Biochemist: Which surface does our nanobody cover on this DUF2171 domain-containing protein from Alphaproteobacteria?

Target: MFNDTKFRAAALIRPGMEVITSDGKRAGYVVSVNTGEIITRSPERHIALEWVRRVEDDVYLGLRAQQLMWE

Starting nanobody: QVQLVESGGGLVQAGGSLRLSCAASGYISGILAMGWFRQAPGKEREGVAAMIFNNNSTLYADSVKGRFTISRDKGKNTVYLQMDSLKPEDTATYYCAAVVPRGRNSGDIHWGQGTQVTVSS

Co-folded model of the target and the binder:
Amino acid sequence: MFNDTKFRAAALIRPGMEVITSDGKRAGYVVSVNTGEIITRSPERHIALEWVRRVEDDVYLGLRAQQLMWE
Amino acid sequence: QVQLVESGGGLVQAGGSLRLSCAASGYISGILAMGWFRQAPGKEREGVAAMIFNNNSTLYADSVKGRFTISRDKGKNTVYLQMDSLKPEDTATYYCAAVVPRGRNSGDIHWGQGTQVTVSS
């Protein structure tokens, strides 16, 4: 299920944006957004849009770096 | 200003189909995404389907996947929701939504007035 935060975020994410965890760690750069996920490079990750907290110049996640690695 | 006008709602038997339309008008250049949300009495509004215009990506709620299809007219800011295999639990007010830029990396959601979909058993 998605909400208006996810809808707004998905509309604003662009290739080249950096993905930043809630503790300020870098989680890669956006390559594309496909069905419900952000695909990154350096490193390659598949990050569910549900984790996105806000989008500004970069994509900010609501998870800490270790939570991404744990998943 | 952006105006969103929904149409196509109505009463339908379970197993039936409806097609909703949403036309965007006014200052429509730069709309980033359009989609559909729904709200049933006593429930929170939930996303149903959306299309992201910069890459044609689609989003669907799990509960409608395989039954509902979002589409758009090429070159226009009109989106459609084809709803097949309708169930009583799909009964809700359906709202069109659009993300409109507010700056380089921000946007506001604009909402339509809603159209009622009622699925009888």
């Amino acid at each position: 299920m998605f909400n208006d935060t996810k809808f707004r975020a998905a509309a604003l994410i662009r290739p080249g944006m950096e993905v930043i965890t809630s503790d300020g760690k870098r989680a890669g750069y956006v390559v594309s957004v496909n069905t419900g996920e952000i695909i990154t490079r350096s490193p390659e990750r598949h990050i569910a849009l549900e984790w996105v907290r806000r989008v500004e110049d970069d994509v900010y996640l609501g998870l800490r770096a270790q939570q991404l690695m744990w998943e | 200003q952006v105006q969103l006008v929904e149409s196509g709602g109505g009463l339908v038997q379970a197993g039936g189909s409806l097609r909703l339309s949403c036309a965007a008008s006014g200052y429509i250049s730069g709309i980033l995404a359009m989609g559909w949300f729904r709200q049933a009495p006593g429930k929170e509004r939930e996303g149903v389907a959306a299309m992201i215009f910069n890459n044609n990506s689609t989003l669907y709620a799990d509960s409608v996947k395989g039954r509902f299809t979002i589409s758009r007219d090429k070159g226009k800011n009109t989106v459609y929701l084809q709803m097949d295999s309708l169930k009583p639990e799909d009964t809700a007010t359906y709202y069109c939504a659009a993300v409109v830029p507010r700056g380089r990396n921000s946007g506001d959601i604009h909402w339509g007035q809603g159209t009622q979909v009622t699925v009888s058993s």

Structural biologist: It covers the helical stretch around target F7 and A11, a strand at V33 and nearby loops. Numbering runs sequentially along each chain. All structures and binding verdicts here are predictions from a modeled interface, not measurements.

Biochemist: Nanobody N55, in CDR2, hydrogen-bonds to the backbone of target V33. How does N55F affect recognition?

Structural biologist: Predicted recognition improves, making this the best design so far. The ring lies against target I13, R14, P15 and V30 through V33, and that broad packing probably outweighs the lost bond.

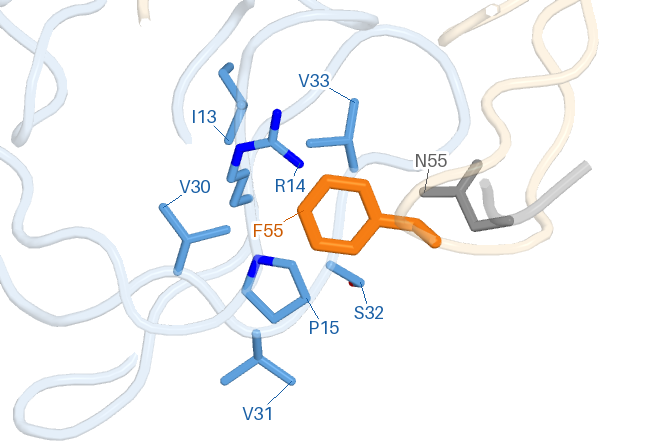
N55F beside target I13, P15 and V33, with the old side chain gray, the new one orange and target residues blue. Throughout, dashed lines are the polar contacts of just the one model drawn; the text follows the consensus of the predictions, so the two can differ.

Biochemist: M34 in CDR1 grazes target F7, and N105 in CDR3 rests on target E56. With M34Q and N105K, is the hold any different?

Structural biologist: Not really, in the prediction, so neither is kept. Q34 stays marginal, and K105 forms a salt bridge with target D57 without apparent benefit.

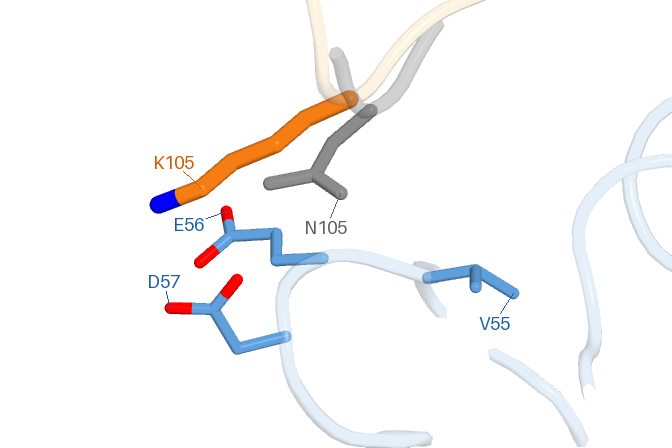
N105K with target E56 and D57.

Biochemist: R104 in CDR3 makes a salt bridge with target D57. How does binding shift, if at all, with R104F?

Structural biologist: Predicted binding hardly shifts, and arginine stays. Phenylalanine only brushes target D57, suggesting that the bridge contributes little.

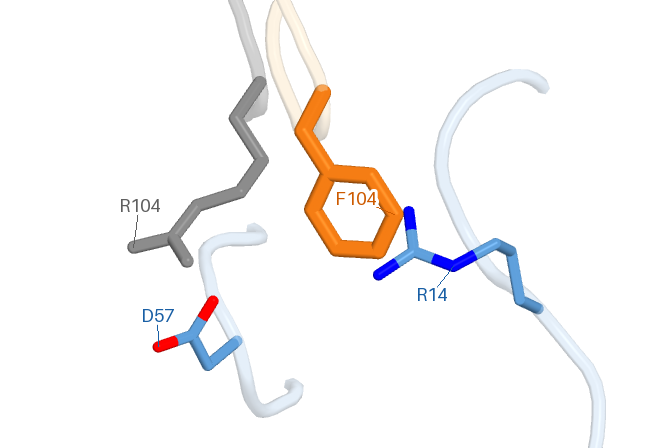
R104F with target R14 and D57.

Biochemist: A97 in CDR3 sits against target F7. Describe how A97M binds compared with the best design so far.

Structural biologist: More weakly, by prediction. Methionine still meets target F7, but nanobody I109 loses that ring and other contacts rearrange. The longer side chain probably crowds the site.

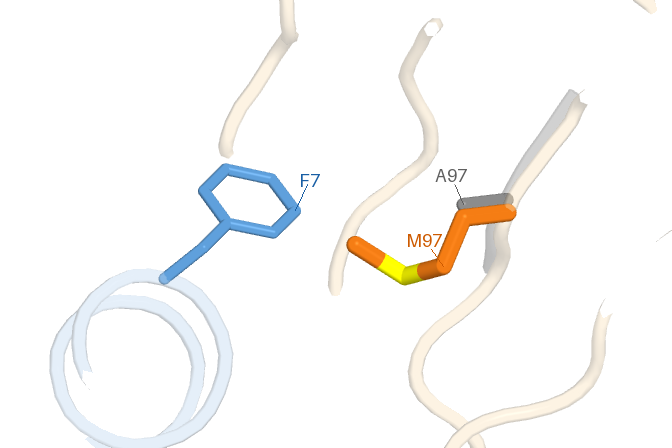
A97M with target F7.

Biochemist: Back to F55, spread over the target's I13 to P15 loop and adjoining strand. Is F55D beneficial?

Structural biologist: No, it is predicted to be detrimental. Aspartate finds no steady contact, and nanobody N54 and S57 lose hydrogen bonds to the target backbone. A short, charged group seems ill suited to this largely nonpolar patch.

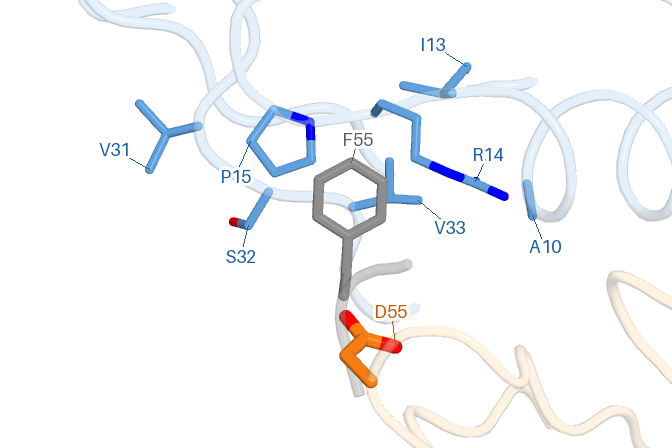
F55D with target I13, P15 and V33.

Biochemist: L32 in CDR1 touches target A11, and I52 in CDR2 touches target A10. Does a candidate with L32I and I52Q gain or lose affinity?

Structural biologist: It loses predicted affinity. I32 adds contact with target L12 and Q52 bonds to the target A10 backbone, while nanobody N54 loses its bond to target A11. Either mutation could be responsible.

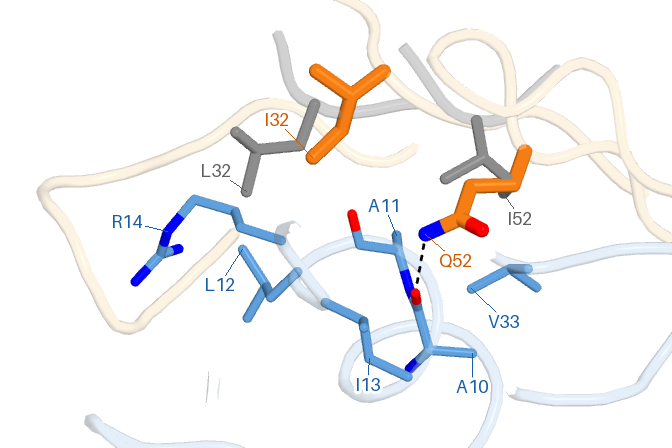
L32I and I52Q with target A10, A11 and L12.

Biochemist: G107 in CDR3 makes a backbone hydrogen bond to target R8. What does G107L do to recognition?

Structural biologist: Predicted recognition suffers badly. Leucine keeps the bond and leans on target R8 and L12, but nanobody A33 and N54 lose contacts with target A11. Perhaps its bulk displaces the helix, or the loop needs glycine's flexibility.

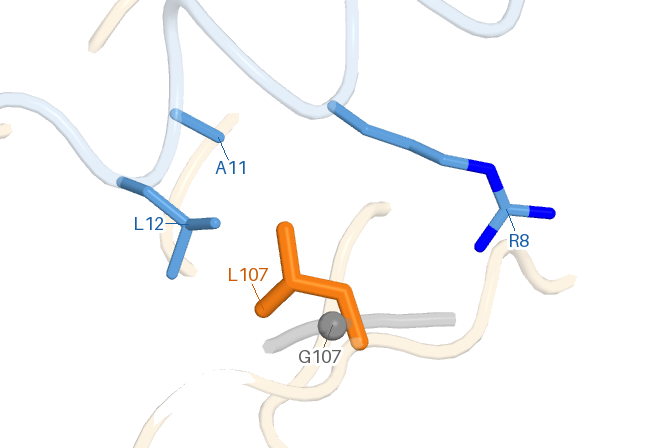
G107L with target R8, A11 and L12.

Biochemist: I109 in CDR3 nestles against target D4, F7 and R8. Does I109Y change the hold?

Structural biologist: Yes, the modeled hold loosens. Tyrosine adds hydrogen bonds to the backbone of target D4 and R8, but nanobody A97 loses target F7. The ring may be too large here.

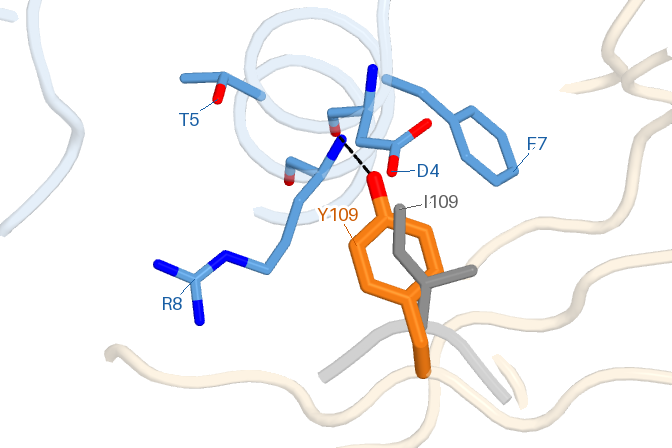
I109Y with target D4, F7 and R8.

Biochemist: L59 in CDR2 contacts target F2 and T35, while S106 in CDR3 skims target L12. Does binding shift with L59V and S106I?

Structural biologist: No appreciable shift is predicted, so both are left behind. V59 retains only target F2, and I106 remains peripheral.

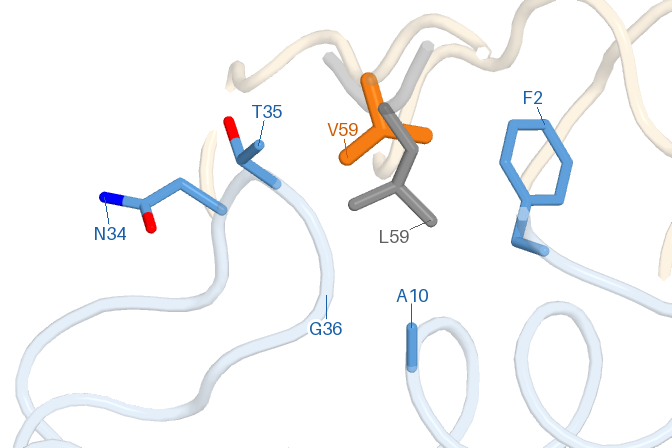
L59V with target F2 and T35.

Biochemist: V99 in CDR3 lies on target F7 and A11. How does V99I compare with the best design so far?

Structural biologist: It is expected to bind about equally, and valine stays. Isoleucine also reaches target R8, but losses elsewhere, including nanobody I109's contact with target F7, may offset that.

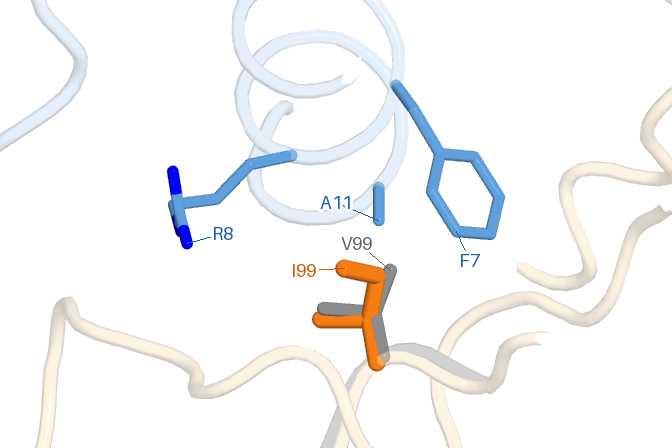
V99I with target F7, R8 and A11.

Biochemist: G35 in CDR1 has only glancing contact with target F7. Can G35D be regarded as beneficial?

Structural biologist: No, it is predicted to be severely detrimental. The complex has no reliable modeled arrangement, so I can't describe new contacts. Burying a charge in a tight space near that ring is a plausible cause.

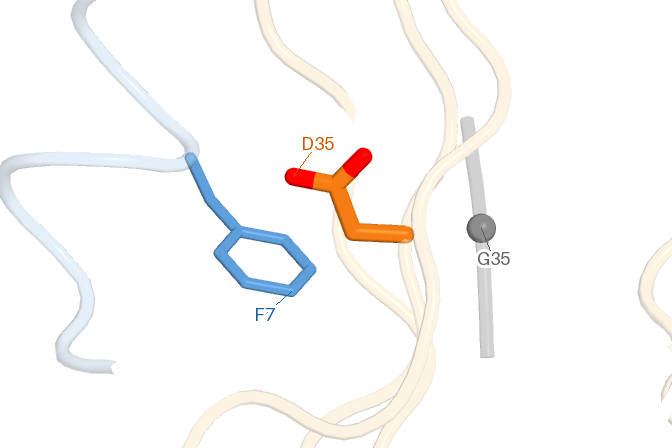
G35D with target F7.

Biochemist: N54 in CDR2 hydrogen-bonds to the backbone of target A11 and I13. Does N54R gain or lose affinity?

Structural biologist: It gains predicted affinity and joins F55 in the best design so far. Arginine keeps the bond to target I13 and lies along target R14. Its long side chain may pack well enough to overcome the like charges.

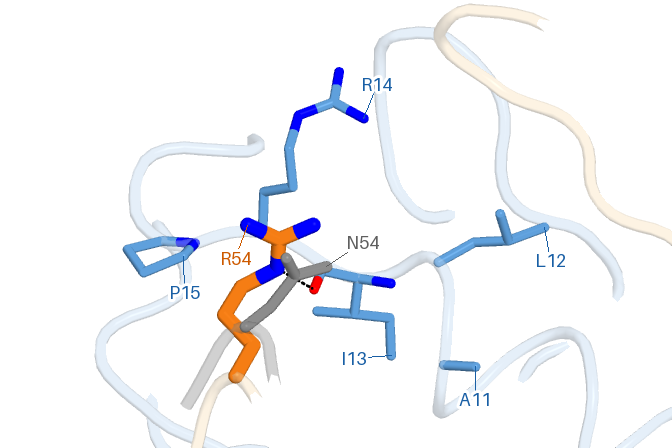
N54R with target A11, I13 and R14.

Biochemist: F55 now covers target I13 to P15, S32 and V33, and V99 touches target F7 and A11. How do F55N and V99T together affect recognition?

Structural biologist: Predicted recognition suffers greatly. N55 scarcely reaches target V33 and N34, and T99 loses target F7. Reversing the earlier gain at 55 probably matters, but threonine's share is unknown.

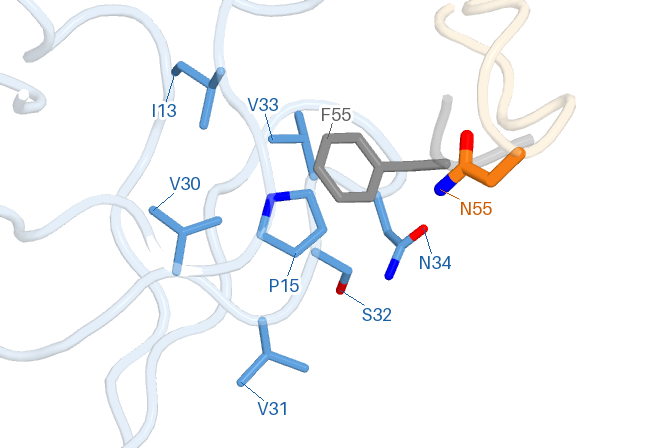
F55N with target I13, P15, V33 and N34.

Biochemist: With F55 on that same patch, does swapping in F55L alter the hold?

Structural biologist: Yes, the predicted hold weakens. Leucine touches the same target residues, while nanobody R54's backbone partner moves from target I13 to L12. A flat ring may simply fit this surface better.

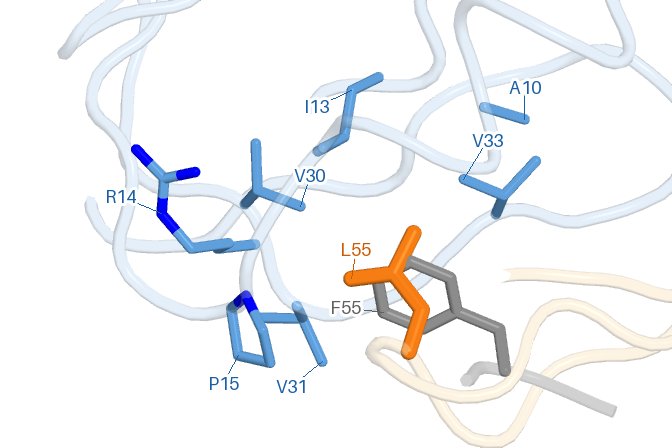
F55L with target I13, P15 and V33.

Biochemist: S57 in CDR2 bonds to the target V33 backbone, and A97 meets target F7. How does binding shift with S57T and A97T?

Structural biologist: Predicted binding stays about level, and neither is adopted. T57 rests on target V33 and bonds to the target T35 backbone instead. T97 still meets target F7, so modest growth there seems tolerable, at least in this pairing.

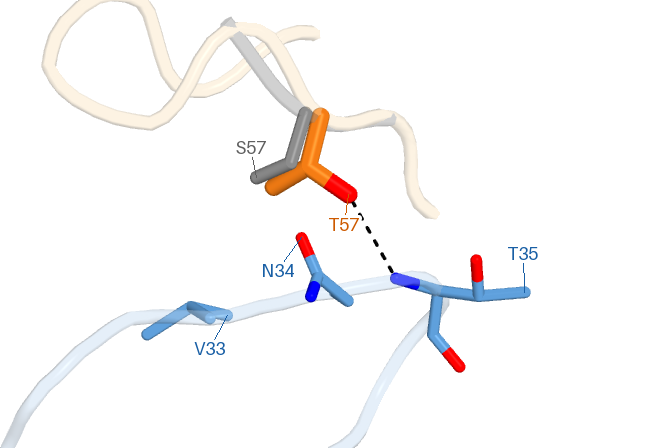
S57T with target V33 and T35.

Biochemist: R54 bonds to the target I13 backbone and lies along target R14. Describe R54H against the best design so far.

Structural biologist: It is predicted to bind more weakly. Histidine still contacts target R14 but lacks the backbone bond that both asparagine and arginine make, which may explain the decline.

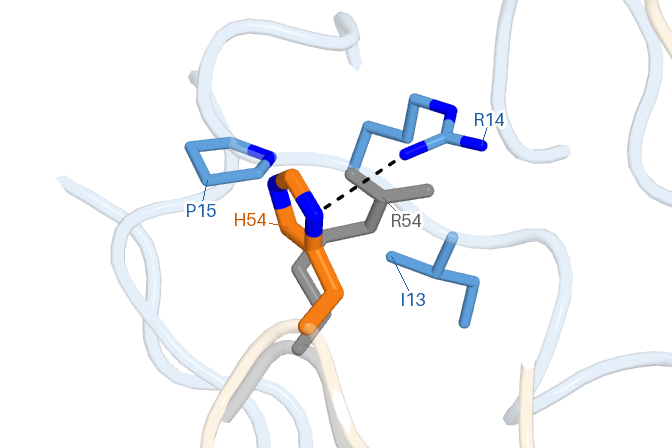
R54H with target I13 and R14.

Biochemist: I52 contacts target A10, and T58, also in CDR2, lightly touches target T35 and G36. Are I52L and T58P beneficial?

Structural biologist: Yes, by prediction, and both enter the best design so far. L52 spans target A10 and V33, and nanobody A33 regains target A11. P58 remains marginal but might stiffen the backbone. I can't separate their contributions.

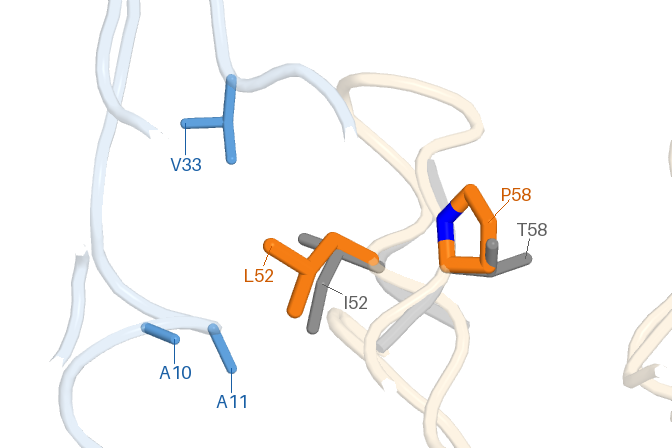
I52L and T58P with target A10, A11 and V33.

Biochemist: I109 still touches target D4, F7 and R8. Does I109L gain or lose affinity?

Structural biologist: Neither; predicted affinity is essentially conserved, and isoleucine stays. Leucine gives up target R8 but retains D4 and F7, apparently enough here.

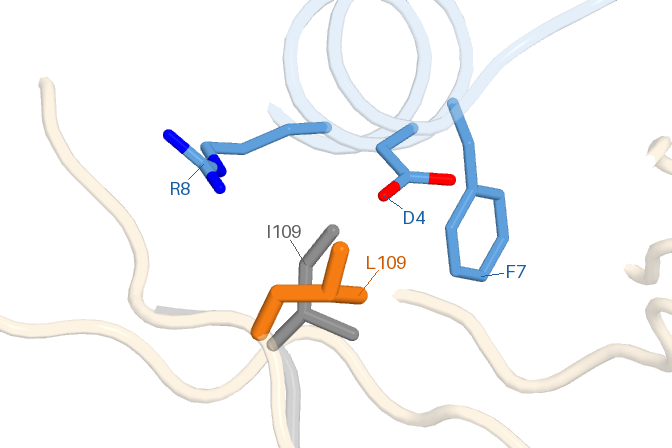
I109L with target D4, F7 and R8.

Biochemist: Which design is best overall?

Structural biologist: The one carrying I52L, N54R, N55F and T58P, all in CDR2. It is predicted to bind far better than the start, with a confidently modeled interface.

Final nanobody: QVQLVESGGGLVQAGGSLRLSCAASGYISGILAMGWFRQAPGKEREGVAAMLFRFNSPLYADSVKGRFTISRDKGKNTVYLQMDSLKPEDTATYYCAAVVPRGRNSGDIHWGQGTQVTVSS

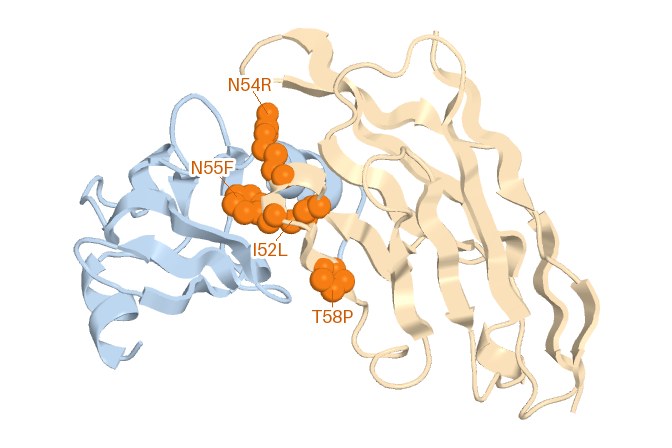
The whole final complex, with the target pale blue, the nanobody pale orange and side chains that differ from the start as orange spheres.

Biochemist: So what does this target want from a binder?

Structural biologist: The predictions favor phenylalanine at nanobody 55, covering target I13, P15 and V33, and arginine at 54, bonding to the target backbone beside R14. Leucine at 52 with proline at 58 is favored as a pair.

Around target F7, they favor compact side chains at nanobody 97 and 99 and a branched aliphatic one at 109. Nanobody A33, F37 and A50 also surround that ring, and R45 pairs with target D4, though no candidate varies them.

They favor keeping glycine at nanobody 35 and 107, and avoiding methionine at 97, tyrosine at 109, histidine at 54 and smaller or polar residues at 55. Salt bridges to target D57 bring no evident predicted gain, and extra hydrogen bonds don't guarantee one.